# Designing a minibinder for a stress responsive A/B barrel domain

The stress responsive A/B barrel domain of *Ferrithrix thermotolerans* presents a mixed surface: a β-strand with backbone groups available for pairing, beside helices bearing both hydrophobic and charged side chains. A binder must cover the nonpolar patches while compensating polar groups for the water they lose.

Target sequence: MEAPHGGCNDLPDIEPTEKGWAVITHCALFSFQDGTSEEDVRRLSDALSHLPDLIPEIKGFRHGTGANLPTTTSDYGVVVEFESLDDYKIYASHPEHLKAIEQYLKPILKERSAIQFEH

Starting minibinder, 93 residues: QSSSRSFIMISFMFDINGKTYIVDAAAYGNGRYEAYIVDAREAEYSEFKLSEEALKYFKEIINYGNLSPEERAKKLKEFKELLRKLLEELLKQ

The two are predicted to dock like this:
Amino acid sequence: MEAPHGGCNDLPDIEPTEKGWAVITHCALFSFQDGTSEEDVRRLSDALSHLPDLIPEIKGFRHGTGANLPTTTSDYGVVVEFESLDDYKIYASHPEHLKAIEQYLKPILKERSAIQFEH
Amino acid sequence: QSSSRSFIMISFMFDINGKTYIVDAAAYGNGRYEAYIVDAREAEYSEFKLSEEALKYFKEIINYGNLSPEERAKKLKEFKELLRKLLEELLKQ
């Protein structure tokens, strides 16, 4: 499903696991309401960027605005990796995650799609 | 690439009376279906019981190839509304 990052210049945060260690991926896509400003998105992005430091269960975290390619249909994407489904559940209910949603996402959100899967 | 899955889970976010709730609906490889709820103020991940109607919608949504993309999108919206109704009933006790 996910490709490893990089070459030897950039060490991954999490080693790929081949030995039956579950890696759970949470993927979310957002579309923003009309009139959402660049500053609103920067505030959301900044809030999300702090979550890995606040939530130890996060083992991989990537997010950002859409690339505006002809095939792009969402405004923002988030991908989060965990070592187990239980760790995802801790993240899902974590006060810092919920605070970021309430304060920065909810006021600008038009649509959200999210899926969790094991790989 | 795609490998055998032990589960799939899709999530929905609701704003009810100014509070945020997240409902996760999961299908597991052993044929079991479950749902879970997060209440933002309680910070607790707990079981959420799907009605038979909601479960039927969920099964249809995750069985790719049984619906056109347009039919699936419609079913997803209807499923979300079923979840909202169940959540509202739960909040009344």
């Amino acid at each position: 499903m996910e490709a490893p990052h990089g070459g030897c210049n950039d060490l991954p945060d999490i080693e790929p696991t081949e030995k039956g260690w579950a890696v759970i991926t949470h993927c979310a896509l957002f579309s923003f309401q009309d009139g959402t400003s660049e500053e609103d998105v920067r505030r959301l992005s900044d809030a999300l960027s702090h979550l890995p430091d606040l939530i130890p269960e996060i083992k991989g975290f990537r997010h950002g605005t859409g690339a505006n390619l002809p095939t792009t249909t969402s405004d923002y994407g988030v991908v989060v990796e965990f070592e187990s489904l239980d760790d995802y559940k801790i993240y899902a209910s974590h006060p810092e995650h919920l605070k970021a949603i309430e304060q920065y996402l909810k006021p600008i959100l038009k649509e959200r799609s999210a899926i969790q899967f094991e790989h | 690439q795609s490998s055998s899955r032990s589960f799939i889970m899709i999530s929905f976010m609701f704003d009810i009376n100014g509070k945020t709730y997240i409902v996760d609906a999961a299908a597991y490889g052993n044929g079991r279906y479950e749902a879970y709820i997060v209440d933002a103020r309680e910070a607790e991940y707990s079981e959420f019981k799907l009605s038979e109607e909601a479960l039927k919608y969920f099964k249809e949504i995750i069985n790719y190839g049984n619906l056109s993309p347009e039919e699936r999108a419609k079913k997803l919206k209807e499923f979300k509304e079923l979840l909202r109704k169940l959540l509202e009933e739960l909040l009344k006790q």

All structures and outcomes here come from computation, not from laboratory measurement. Each candidate is compared with the template, the best design so far. Changes always refer to the binder, and residues of its partner are marked "target".

## 1. I8V/D24R/A40K

I8 grazes target Q116, D24 hydrogen-bonds to and rests against target Y88, and A40 touches target L98. Predicted binding is far weaker, with no reliable docked structure. Reversing the charge at position 24 may disrupt the tyrosine hydrogen bond, although the three changes cannot be separated.

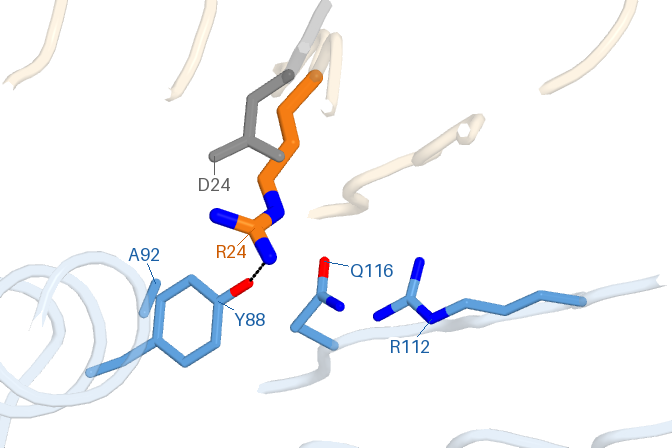
D24R near target Y88 and Q116, with the old side chain gray, the new one orange and target residues blue. In every panel, a dashed line is a polar contact in that particular model; the discussion ignores those that don't recur across predictions.

## 2. M13W/T20L/A40F

M13 lies against target I101 and R112, T20 hydrogen-bonds to target E102 and K106, and A40 meets target L98. The candidate is inferior by the score. W13 additionally reaches target L105 and L109, and F40 reaches target I101. However, L20 makes no hydrogen bonds, and binder D15 stops packing against target K106. The added hydrophobic contact apparently fails to repay these losses.

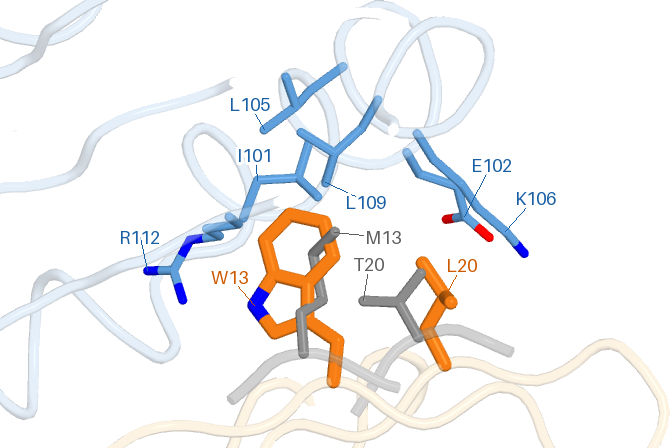
M13W and T20L beside target I101, E102, L105, K106, L109 and R112.

## 3. K19Y/T20D/E44I

K19 brushes target E102 and K106, the hydrogen-bond partners of T20, while E44 skims target S93. This combination is predicted to bind much more weakly. Y19 and I44 remain peripheral, and binder Y45 loses target Y88. D20 forms a salt bridge with target K106 but sits near the like charge of target E102. A neutral hydroxyl probably suits this oppositely charged pair better.

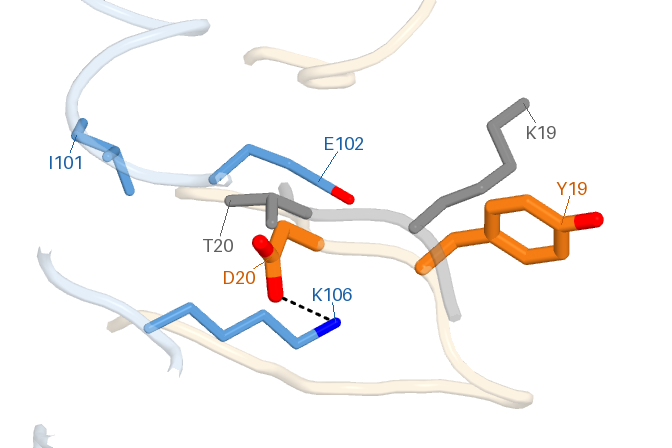
T20D and K19Y near target I101, E102 and K106.

## 4. F7L

F7, in a loop, contacts target I24, L85, Q116, F117 and E118. With leucine, predicted binding is stronger, and F7L enters the template. L7 packs only against target E118, so the contacts do not explain the gain. Perhaps the smaller side chain is easier to accommodate.

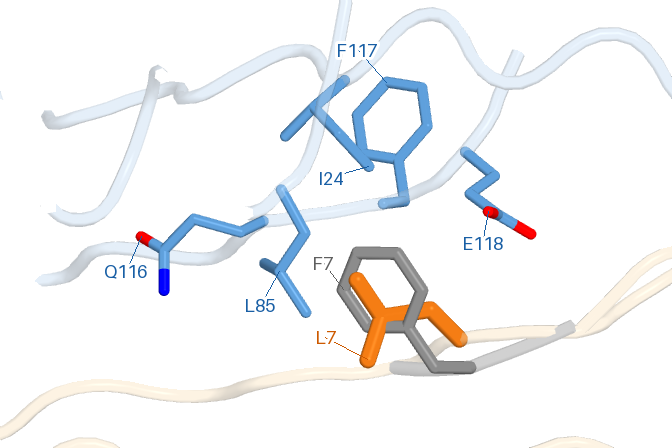
F7L among target I24, L85, Q116, F117 and E118.

## 5. M13D

In the current template, M13 rests on target L109 and R112. The candidate is markedly inferior by the score. D13 forms a salt bridge with target R112, and binder S6 gains a backbone hydrogen bond to target E118, but the hydrophobic packing disappears. The ion pair probably cannot offset both that loss and the cost of desolvating a carboxylate.

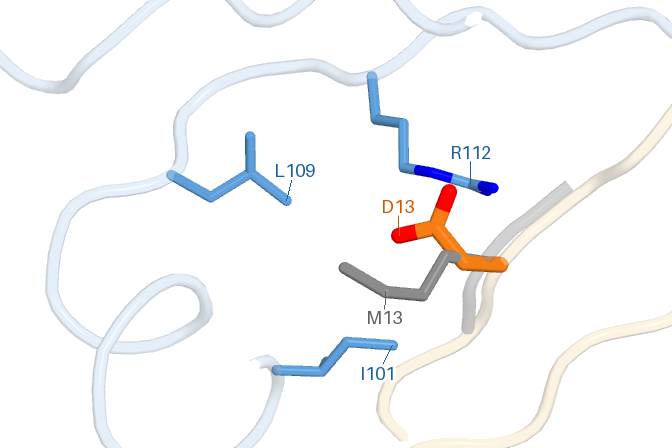
M13D beside target I101, L109 and R112.

## 6. Q1M/S11V/Y45R

Q1 has no persistent contact. S11 pairs through its backbone with target A114 and hydrogen-bonds to target Q116, while Y45 covers target Y88, K89 and A92. Predicted binding falls sharply, and the placement becomes uncertain. Valine lacks the serine hydroxyl, and arginine brings positive charge toward target K89; either could contribute.

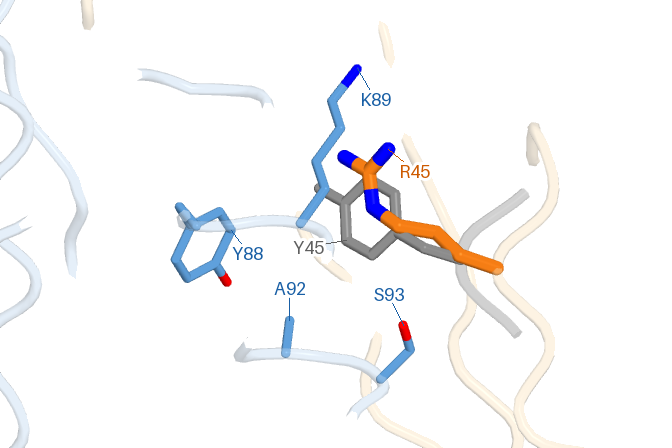
Y45R laid onto the template's pose, near target Y88, K89, A92 and S93.

## 7. S11V/A40K/A43E

S11 bonds to target A114 and Q116, A40 touches target L98, and A43 lies just within reach of target S93, P95 and L98. The candidate is predicted to bind far more weakly and yields no dependable complex. Two new charges near a nonpolar patch may be costly, as may the missing hydroxyl at position 11.

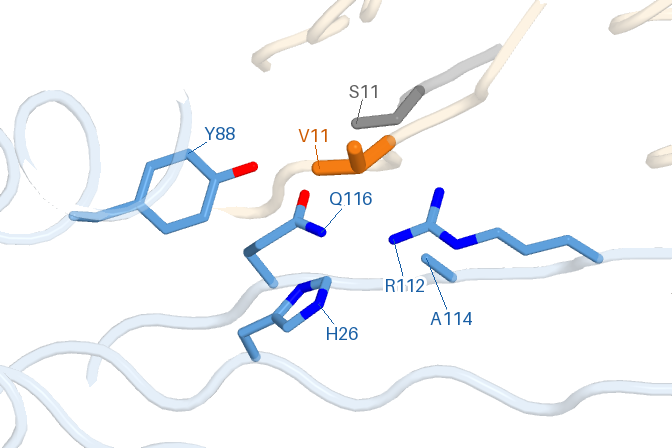
S11V near target H26, Y88, R112, A114 and Q116.

## 8. L7K/V38I/Y45Q

L7 contacts target E118, V38 sits against target S93 and L98, and Y45 spans target Y88, K89 and A92. By the score, the result is greatly inferior, and its docking is unresolved. Removing the aromatic face at position 45 is one plausible cause, and crowding at position 38 is another.

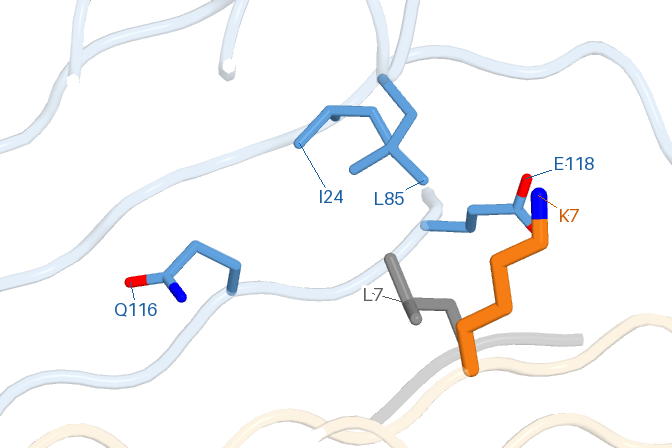
L7K superimposed on the template's pose, with target I24, L85, Q116 and E118.

## 9. S6Y/I8Q/T20R

S6 hydrogen-bonds to target E118, I8 hardly meets target Q116, and T20 bridges target E102 and K106. Predicted binding is much weaker, leaving no trustworthy arrangement to inspect. Arginine could attract target E102 yet repel target K106, though its effect is not isolated.

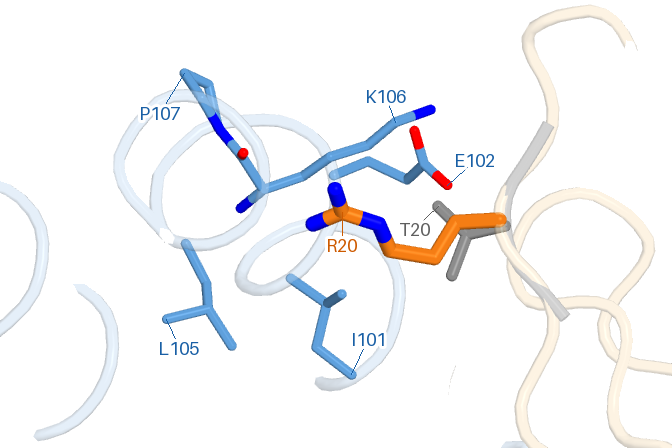
T20R placed in the template's pose, near target I101, E102 and K106.

## 10. Q1N/S6G/N63D

Neither Q1 nor N63 holds a lasting contact, whereas S6 hydrogen-bonds to target E118. The candidate is superior by the score, and all three changes are carried forward. N1 and D63 stay out of the interface, G6 only grazes target E118, and binder Y36 loses target K89. Neighboring L7 now touches target L85 and makes backbone hydrogen bonds with target E118. Glycine's flexibility may allow this pairing, but the credit belongs to the set.

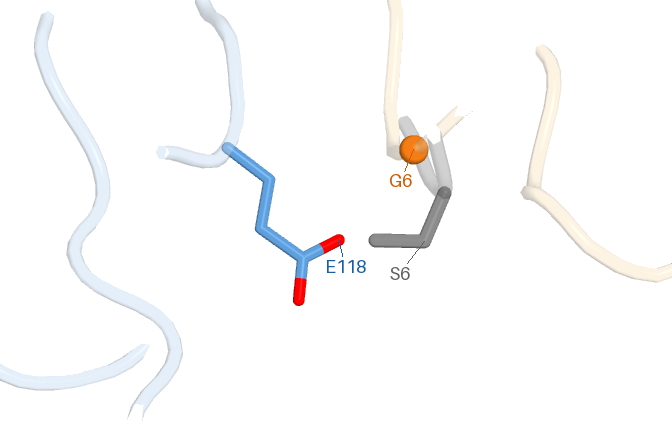
S6G beside target E118.

## 11. V38N

V38 nestles against target S93 and L98. The asparagine variant is predicted to bind much more weakly. N38 keeps target L98 and hydrogen-bonds to the backbone of target A92; elsewhere, binder Y36 regains target K89 and binder I10 loses target I115. A partly buried amide probably costs more than its hydrogen bond returns.

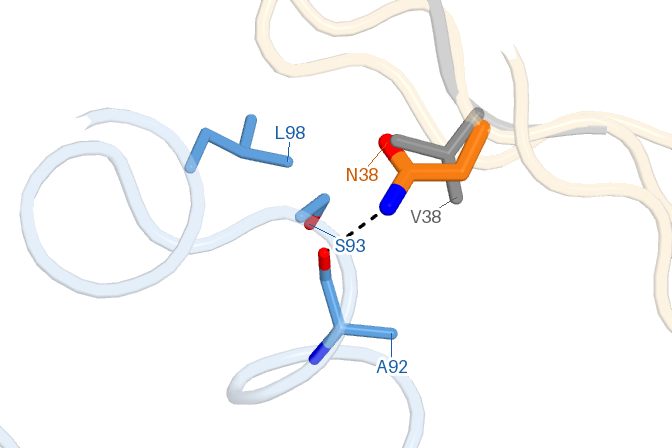
V38N against target A92, S93 and L98.

## 12. L7E/S11W/D24Y

L7 engages target L85 and E118, S11 bonds to target A114 and Q116, and D24 to target Y88. The candidate proves far inferior by the score, without a credible binding mode. Two large rings replace small hydrogen-bonding groups and may crowd the interface, while E7 could repel target E118.

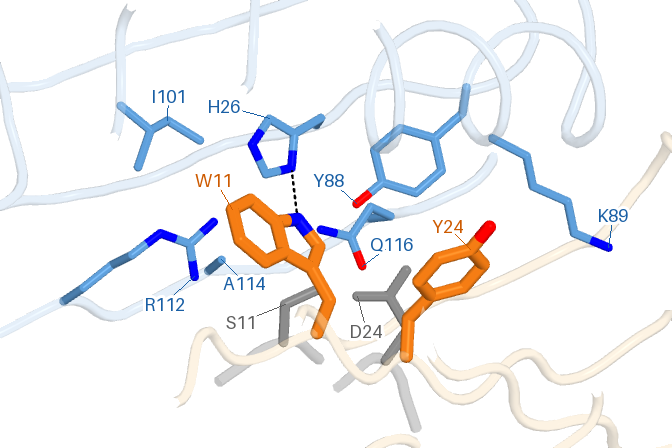
S11W and D24Y among target H26, Y88, R112, A114 and Q116.

## 13. L7R/Y28V/Y45R

L7 and Y28 both touch target L85, L7 also pairs with target E118, and Y45 lies across target Y88, K89 and A92. Predicted binding weakens greatly, and no clear orientation emerges. Losing two aromatic rings and a leucine together probably strips too much packing from the target's helical surface.

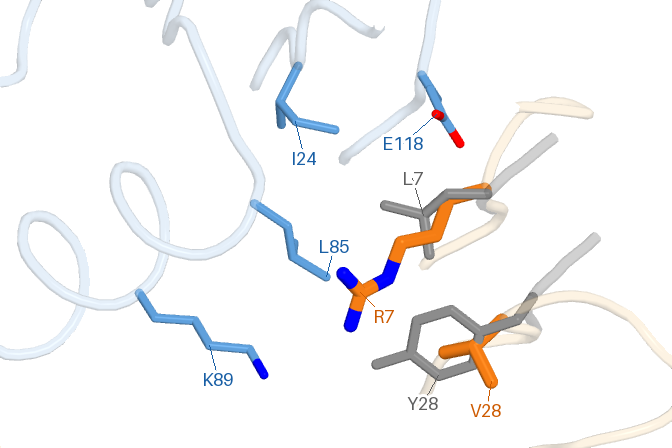
L7R and Y28V overlaid on the template's pose, near target I24, L85, K89 and E118.

## 14. L7Q/F12L/D24T

L7 meets target L85 and E118, F12 brushes target R112, and D24 hydrogen-bonds to target Y88. This candidate is predicted to bind far more weakly, with its position unsettled. Threonine may be unable to replace the carboxylate as the tyrosine's partner, but the other changes could matter equally.

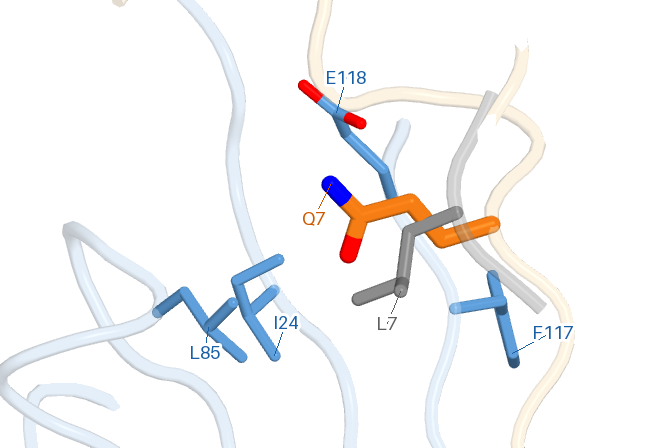
L7Q set into the template's pose, beside target I24, L85, F117 and E118.

## 15. M9V

M9 packs against target Y88 and Q116 and pairs with the latter's backbone. Predicted binding is far weaker, and this change alone leaves no reliable complex. Valine generally favors β-strands, so the likelier problem is that its short, branched side chain cannot reach the surface methionine covers.

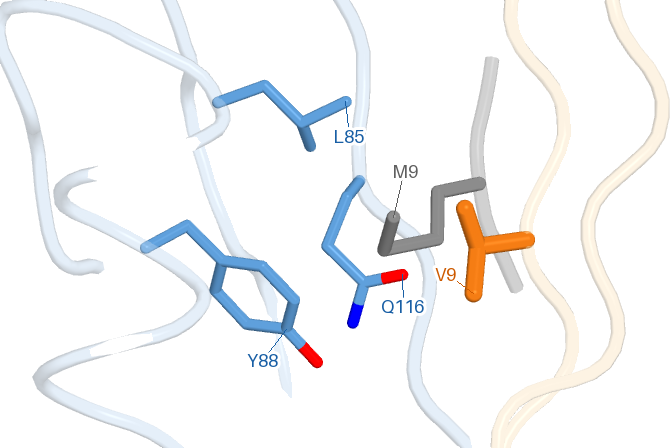
M9V near target L85, Y88 and Q116.

## 16. V38A

V38 contacts target S93 and L98. Alanine is inferior by the score. A38 touches target A92 and S93 but loses target L98, and the interface shifts. Binder T20 reaches target L98, A40 reaches target S93, and R41 forms a salt bridge with target E102. Meanwhile, binder M13 loses target L109, and G18 loses its backbone hydrogen bond to target K106. Alanine seems too small to preserve the fit, though it is less damaging than polar asparagine.

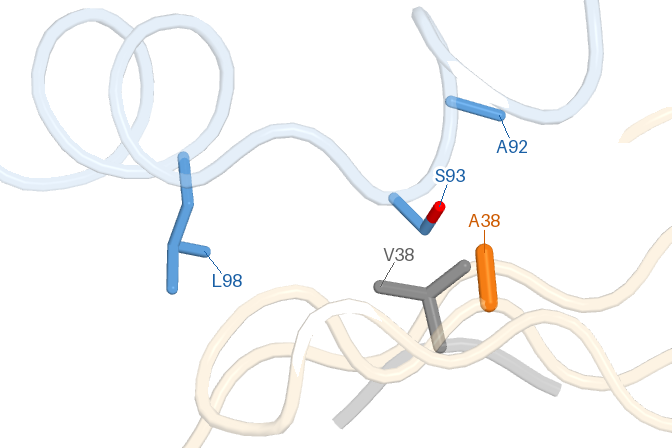
V38A beside target A92, S93 and L98.

## 17. A40S/R41E/E42K

A40 touches target L98, while its loop neighbors R41 and E42 have no stable partners on the target. The candidate is predicted to bind more tightly and becomes the template. S40 retains target L98, E41 and K42 remain unengaged, and binder Y36 recovers target K89. These contacts explain little, and the benefit may arise indirectly from loop shape or charge distribution.

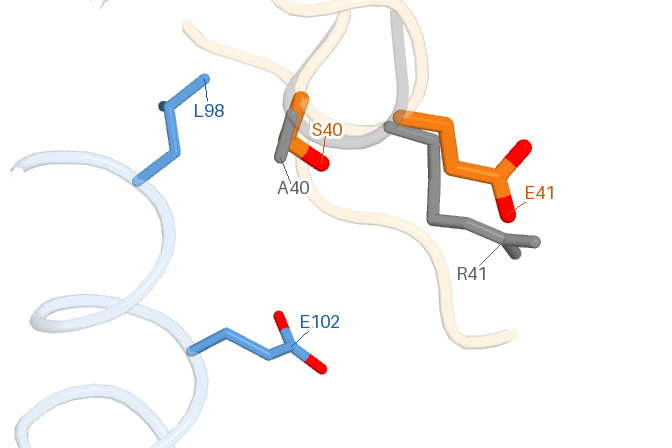
A40S and R41E near target L98 and E102.

## What the predictions favor

The best design is candidate 17, which carries Q1N/S6G/F7L/A40S/R41E/E42K/N63D. It is far superior to the start by the score, and its interface is modelled with confidence.

Final sequence: NSSSRGLIMISFMFDINGKTYIVDAAAYGNGRYEAYIVDSEKAEYSEFKLSEEALKYFKEIIDYGNLSPEERAKKLKEFKELLRKLLEELLKQ

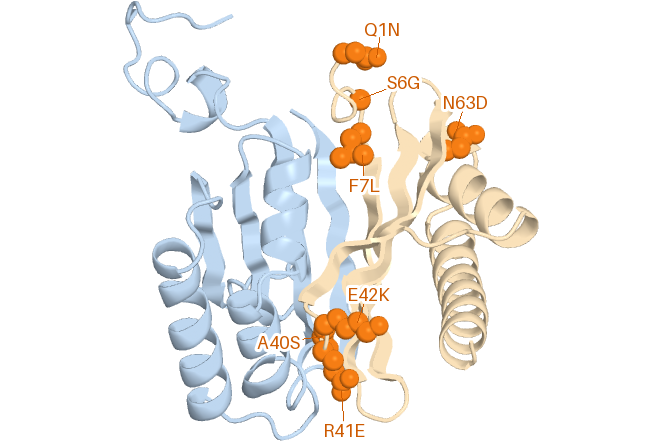
The final complex, with the target pale blue, the binder pale orange and side chains that differ from the start as orange spheres.

The predictions favor a binder strand paired with target A114 and Q116 through S11 and M9. Single changes give the clearest guidance on side chains: long, nonpolar methionine at position 9 against target Y88 and at 13 against target I101 and R112, compact valine at 38 against target L98, and leucine over phenylalanine at 7.

Contacts and combined changes suggest, less firmly, keeping small hydroxyl residues at positions 11 and 20, aspartate at 24 for target Y88, and tyrosines at 28 and 45 over the helix bearing target L85 and Y88. Binder D15, never varied, supplies a salt bridge to target K106.

The predictions disfavor shortening the hydrophobic residues at positions 9 and 38, trading nonpolar packing for an isolated polar bond, and placing a charge between target E102 and K106. The gains all come from changes in peripheral loops, with the central strand contacts preserved.